Target, a fungal (Dikarya) NTF2-like protein or one domain of it: MAPVQPAVKLSTAQTEDEESQPISDKSPRLCTSDSTFTAPTTFPTCESPLDYADSHAQVMSSIADLHITSYDYVFAKNNMVLLRYSAEGSHCGEPHNGVQASGRKANWTAAAIFELKDGKIKGFTKEWDKLNMWKQLGWMKGDEYV

Starting binder, a 77-residue minibinder: MKLELEESLVVYFESDDGDIPYTELVKLVRDEDTGRSYMGLIPVYDDGDELTEEELEEAYDEFLEEHKDDPDYFIPI

A model of the two together, with the target as the first chain:
């Protein structure tokens, strides 16, 4: 068989390299039309990868230096990809629900599970140590998340 | 974005009747300008042959050259 020469052989996608679309909301190209996002404990109002991207951007506005410090496990089996990673960041950006930037630093662990279909994300499930993160940042009011 | 590769996976999808088999490159990258992390998905269609490491690296390099500033191809993690 002939080796694959082009890096990406999305035969119809090459005609779509023309970038005339708004950038702000591009989840549909990366995700199937029926894609879901699931994180019932930590992002209960997010139902799509687009909802997640908006929520993630909001967290990043408060924690602008949020970054992954290590990928502890990276697996694939069939159409599923699983990541287990550690992350950190500091509250030095925008206020979070009325809590002013304190300069507090947090570190936490997370897992992300992706279901792939036709080169796109069909499902995105995320679990992460929100309680530990919120406590470190001072984003708690009693036992309630702020 | 100025992307640094941190982790890489290759996922092989077998054909169903009527579908072309393909290889999915899953790239865990960091934007050096912001420190933010993303997952990129690069499907490569190739008649079902397994790609060599060199071919996979070339596919990723070409994908980056074309799409590194396009958030449509990367999901934040």

The binder's three strands lie against target strand residues including Y71, V74, V81, L83, F114 and L116, and the loop at D118 and G119. Its C-terminal loop reaches target R29, L30, H56 and F124.

All structures and binding changes here are model predictions, not observations. Each design changes binder residues in the reference, the best design so far.

## Design 1: F13E + L28F

Binder loop residue F13 touches target N79 and L116; L28, in strand 2, touches target Y71, V74 and L83. The design ranks higher and becomes the reference. E13 hydrogen-bonds to the target backbone at K117 and D118, despite the latter's like charge. F28 keeps leucine's partners and may fill this hydrophobic patch better. Either change could be responsible.

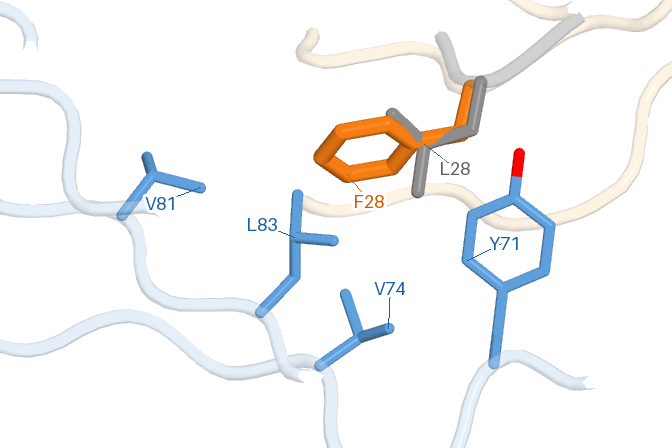
L28F beside target Y71, V74, V81 and L83, with the old side chain gray, the new orange and target residues blue. The close-ups each come from a single predicted structure, whose polar contacts are dashed; the text follows the consensus of the predictions, so the two can differ.

## Design 2: E6T + L9V + D49L

In binder strand 1, E6 hydrogen-bonds to target Y71, and L9 rests against target V74, F75 and V81. Binder D49 has no lasting contact. Predicted binding is reduced. T6 and V9 keep the same partners and L49 finds none, so the contacts leave this unexplained.

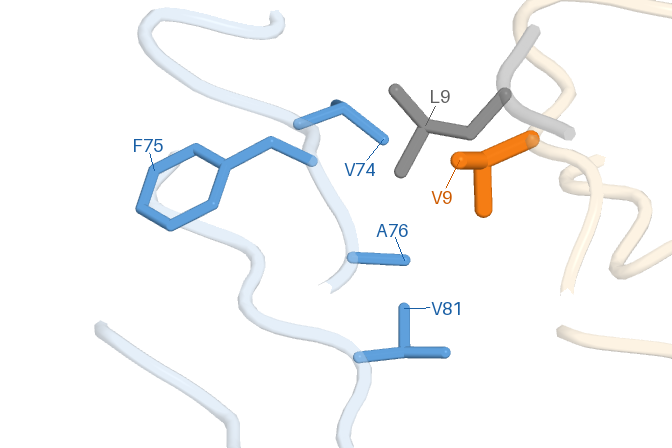
L9V with target V74, F75, A76 and V81.

## Design 3: E24Q + G35Y + L41Y

Binder E24 and L41 both meet target L116 and G119, while binder G35 grazes target L66 and H67. The design underperforms badly in silico. Q24 loses the hydrogen bond to the target G119 backbone, and Y35 remains peripheral. Y41 gains hydrogen bonds to the target backbone but leaves L116, perhaps being too bulky and polar for leucine's place.

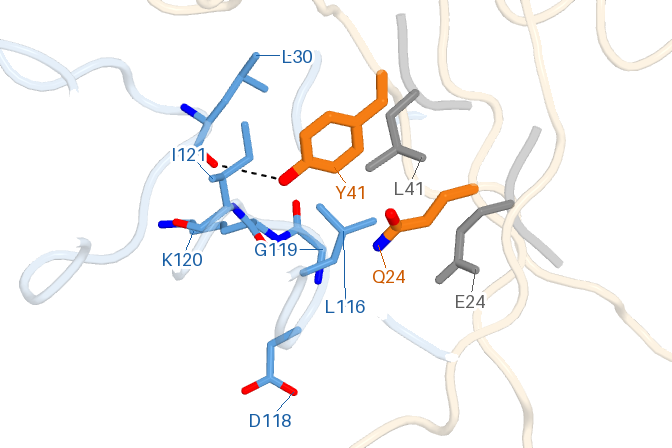
L41Y and E24Q near target L30, L116, G119 and I121.

## Design 4: L9V + L41I + Y73R

Binder L9 sits by target V74, L41 by target L116, and loop residue Y73 against target R29. This combination ranks lower. The binder moves, with V9 and I41 keeping their partners and each adding another. R73 puts a positive charge beside target R29, making repulsion a plausible cause.

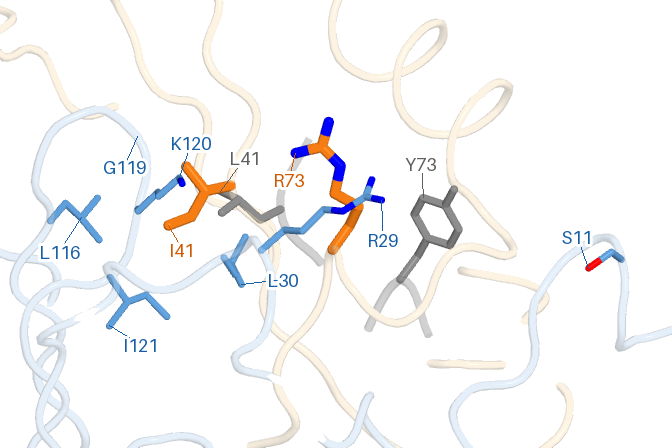
L41I and Y73R near target R29, L30, L116 and K120.

## Design 5: F28Y + L41A + P43V

Binder F28 contacts target Y71, V74 and L83; in strand 3, L41 contacts target L116 and K120, and P43 target G119. The changes are expected to reduce affinity sharply. The binder repositions, A41 loses nearly all contact, and V43 adds target D118. Shrinking position 41 probably sacrifices packing, and the Y28 hydroxyl may suit its largely nonpolar surroundings poorly.

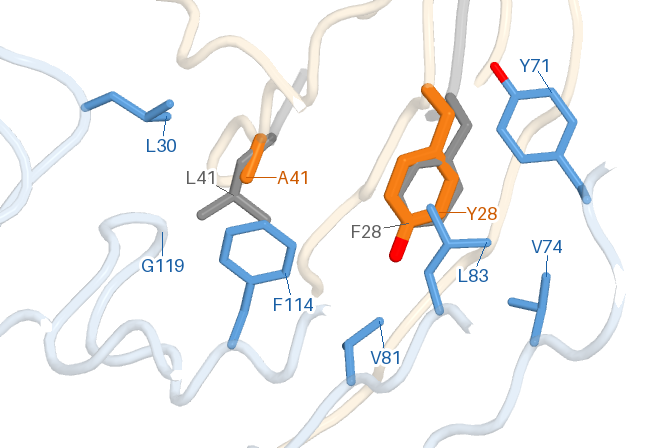
F28Y and L41A with target L30, Y71, L83 and G119.

## Design 6: E24Y + M39V + I75L

Binder E24 lies against target L116 and G119, M39 against target F114 and I121, and I75 against target L30 and F124. The design outperforms the reference in silico and replaces it. Y24 keeps the hydrogen bond to the target G119 backbone while removing a negative charge near target D118. V39 retains only target F114, which binder F28 now also reaches, and L75 adds target P49. Better hydrophobic fit may contribute, though no change is isolated.

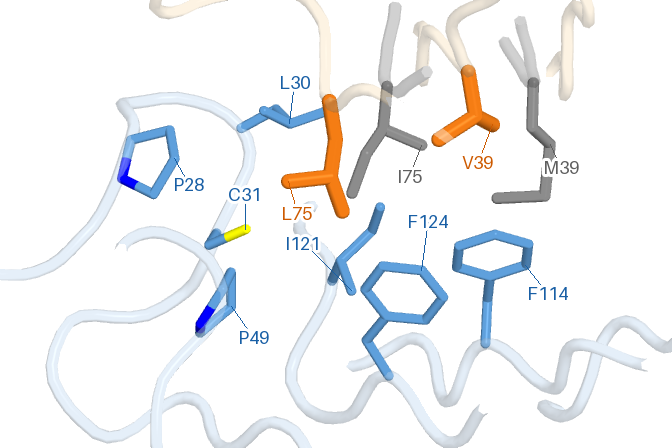
I75L and M39V among target L30, P49, F114, I121 and F124.

## Design 7: A59F + I77K

Binder helix residue A59 has no steady partner. The terminal I77 nestles against target I68 and F114, its backbone hydrogen-bonding to target Y52, Y85 and K126. Predicted binding is greatly reduced. The binder moves and F59 reaches target P6, but K77 loses the hydrophobic contacts and the bonds to Y85 and K126. A charged side chain probably fits this recess poorly.

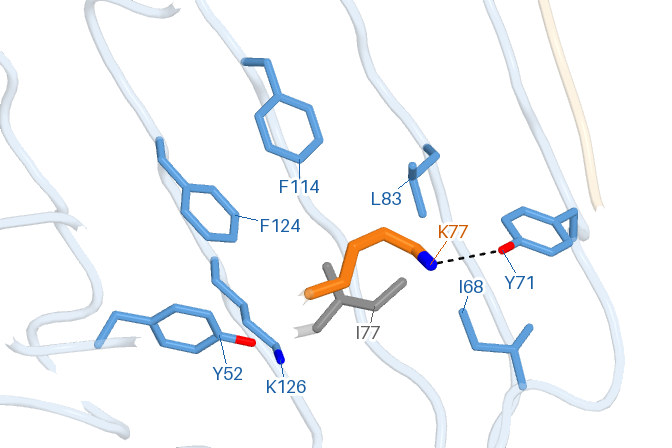
I77K with target Y52, I68, F114 and K126.

## Design 8: L9V + D46N + L64I

Binder L9 covers target V74, F75, A76 and V81; binder D46 and L64 make no regular contact. Predicted binding is essentially unchanged, and the reference stays. In a shifted pose, V9 keeps only V74 and V81, N46 brushes target Q5, and I64 stays clear. Valine seems tolerable at position 9, so it may not explain the results of designs 2 and 4.

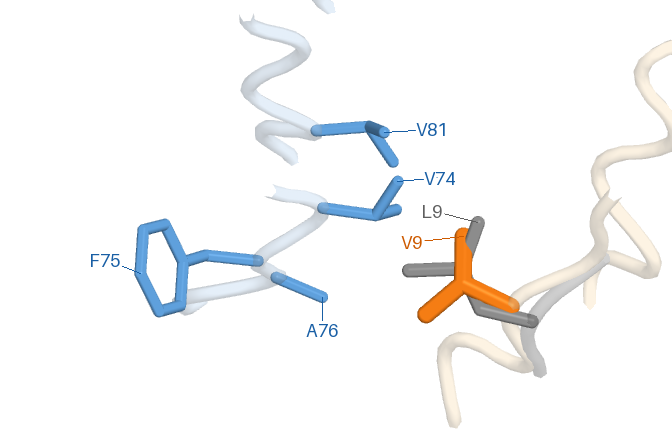
L9V facing target V74, F75, A76 and V81.

## Design 9: E7R + R36S

Binder E7 leans on target Y71 and V74, and R36 on target M60. The pair ranks about level with the reference and is not kept. The binder resettles: R7 adds a hydrogen bond to the target Y71 backbone, while S36 almost loses M60. The effects may cancel, or both may be small.

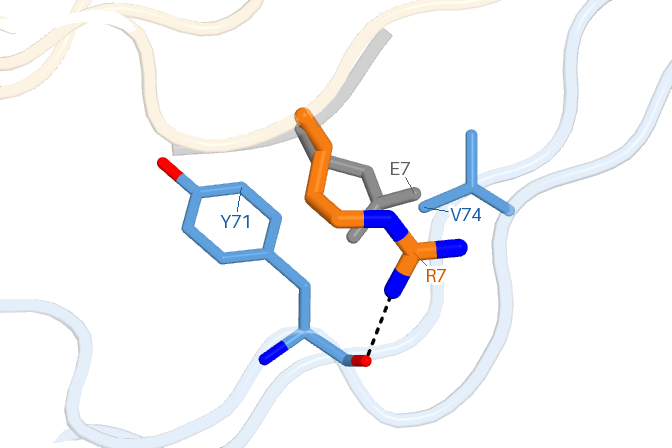
E7R beside target Y71 and V74.

## Design 10: E6L + P43T + D72M

Binder E6 touches target Y71, and P43 target G119. Binder D72 forms a salt bridge with target R29 and backbone hydrogen bonds with R29 and L30. The design ranks lower. L6 keeps its partner and T43 gains a hydrogen bond to the target G119 backbone. M72 gives up the salt bridge and the L30 bond, a likely cost.

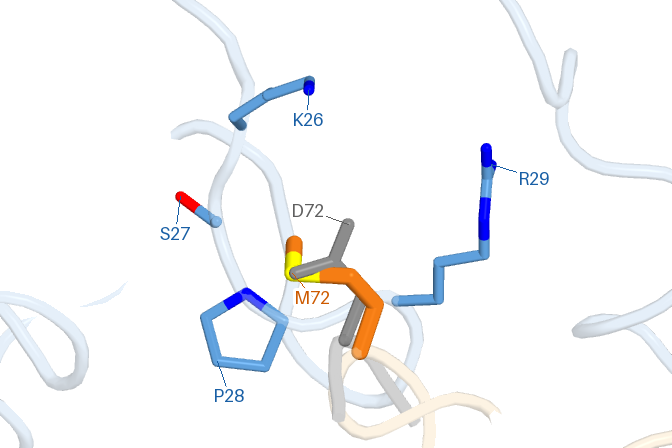
D72M along target K26, S27, P28 and R29.

## Design 11: E7Y + I20L + H67D

Binder E7 meets target Y71 and V74; binder I20 and H67 have no stable partners. These changes are expected to reduce affinity. Y7 keeps both contacts, while L20 and D67 gain none. The binder moves, separating its L9 from target F75 and its V26 from target V81, which may account for the decline.

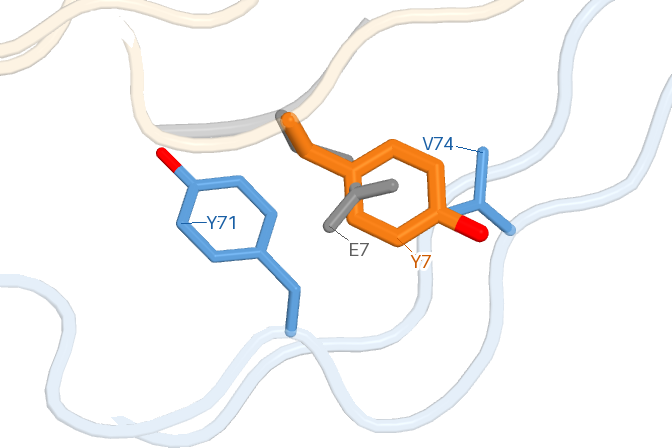
E7Y against target Y71 and V74.

## Design 12: E7K + P43Q + F74Y

Binder E7 contacts target Y71 and V74, P43 contacts target G119, and binder F74 skims target L30. The design underperforms in silico. With the binder displaced, K7 loses V74, while Q43 and Y74 keep their contacts. Binder V26 again leaves target V81, suggesting a poorer fit between the strands.

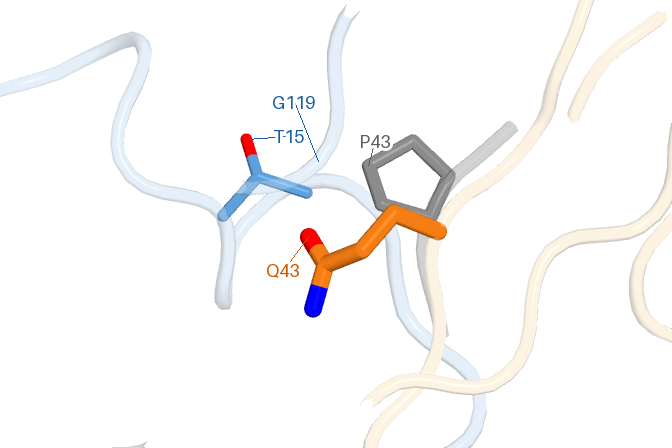
P43Q near target T15 and G119.

## Design 13: E7K + P43Q

The same two changes, by target Y71 and G119, now come without F74Y. Predicted binding is reduced, so the pair is unfavorable by itself. K7 retains both partners and Q43 hydrogen-bonds to the target G119 backbone, but binder V26 loses target V81 and L41 loses target L116. Proline's rigidity may help position strand 3.

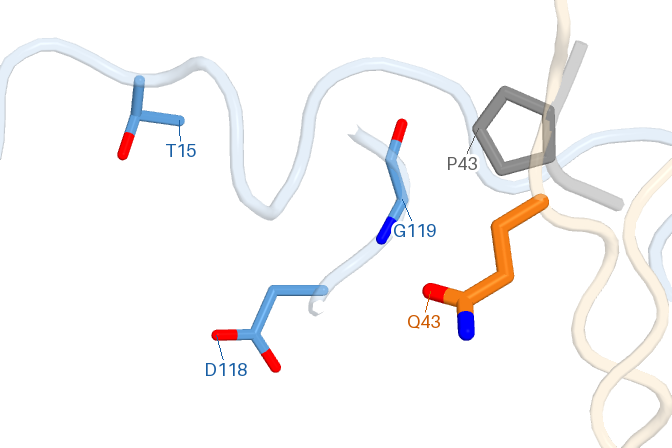
P43Q with target T15, D118 and G119.

## Design 14: E6A + S37D + Y73L

Binder E6, S37 and Y73 touch target Y71, I68 and R29, respectively. The result ranks lower. A6 keeps its contact and D37 hydrogen-bonds to the target I68 backbone. The binder moves, however: L73 only grazes target R29, and binder D72 loses its salt bridge. Tyrosine's flat ring may support the arginine better.

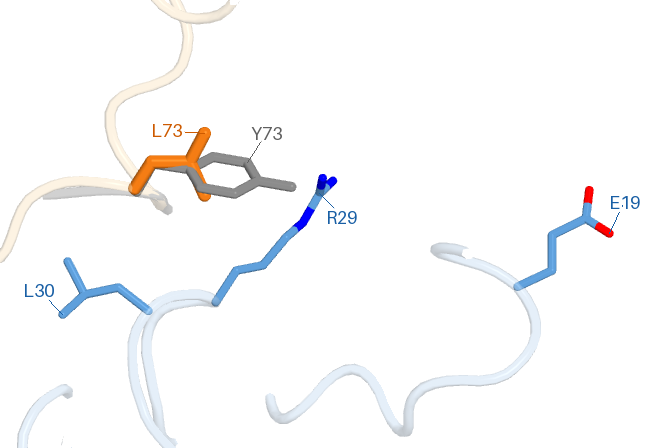
Y73L near target E19, R29 and L30.

## Design 15: P43D + D72P

Binder P43 adjoins target G119, and D72 holds target R29 and L30. The design underperforms in silico. D43 stays by G119, but P72 loses the salt bridge and backbone hydrogen bonds. Proline has neither a charge nor a backbone NH, which probably weakens this attachment.

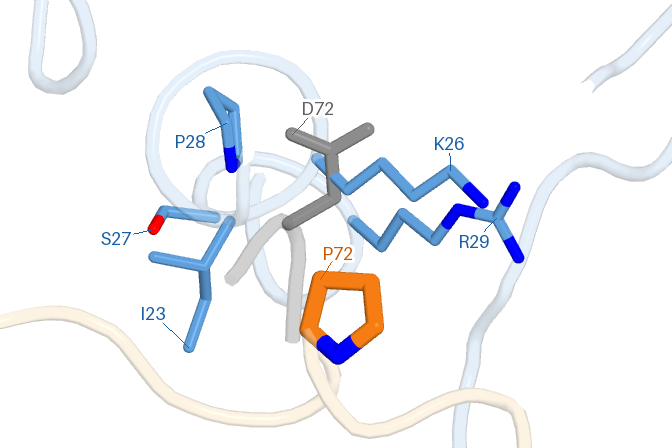
P43D's companion change, D72P, near target I23, P28 and R29.

## Design 16: E6K + R30E + G40S

Binder E6 rests on target Y71, binder R30 has no persistent contact, and G40 is just within reach of target L30. The changes are expected to enhance affinity, and this design becomes the reference. K6 keeps Y71, E30 brushes target H67, and S40 remains marginal. The binder shifts and its F28 regains target V74, but lower-ranking designs regain that too, so the contacts give no clear explanation.

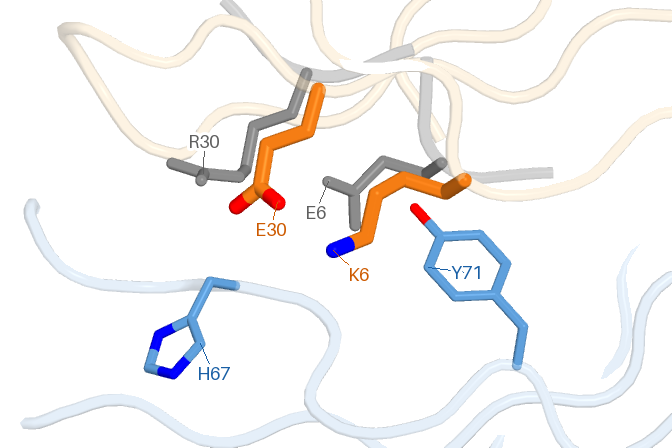
E6K and R30E with target H67 and Y71.

## What this target wants

Design 16 is the best overall, ranking far higher than the start, with a confidently predicted interface. It carries E6K + F13E + E24Y + L28F + R30E + M39V + G40S + I75L.

Final binder: MKLELKESLVVYEESDDGDIPYTYLVKFVEDEDTGRSYVSLIPVYDDGDELTEEELEEAYDEFLEEHKDDPDYFLPI

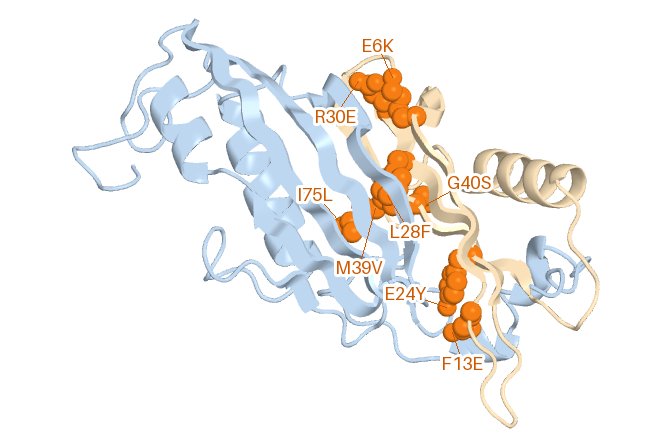
The final complex, with the target pale blue, the binder pale orange and side chains that differ from the start as orange spheres.

Because changes came in groups, preferences at single positions are inferences. The predictions favor a hydrophobic binder face: F28 against target Y71, V74, V81, L83 and F114, supported by aliphatic residues at 9, 26 and 39. They favor binder Y24 and L41 at target L116, and P43 beside target G119. In the binder's C-terminal loop, they favor acidic D72 and aromatic Y73 at target R29, L75 at target F124, and I77 at target I68 and F114.

They disfavor a positive charge beside target R29, lysine at binder position 77, tyrosine or alanine at 41, and replacing P43 or D72. Added hydrogen bonds often accompany lower rankings, so the predictions favor preserving the existing packing over trading it for new polar contacts.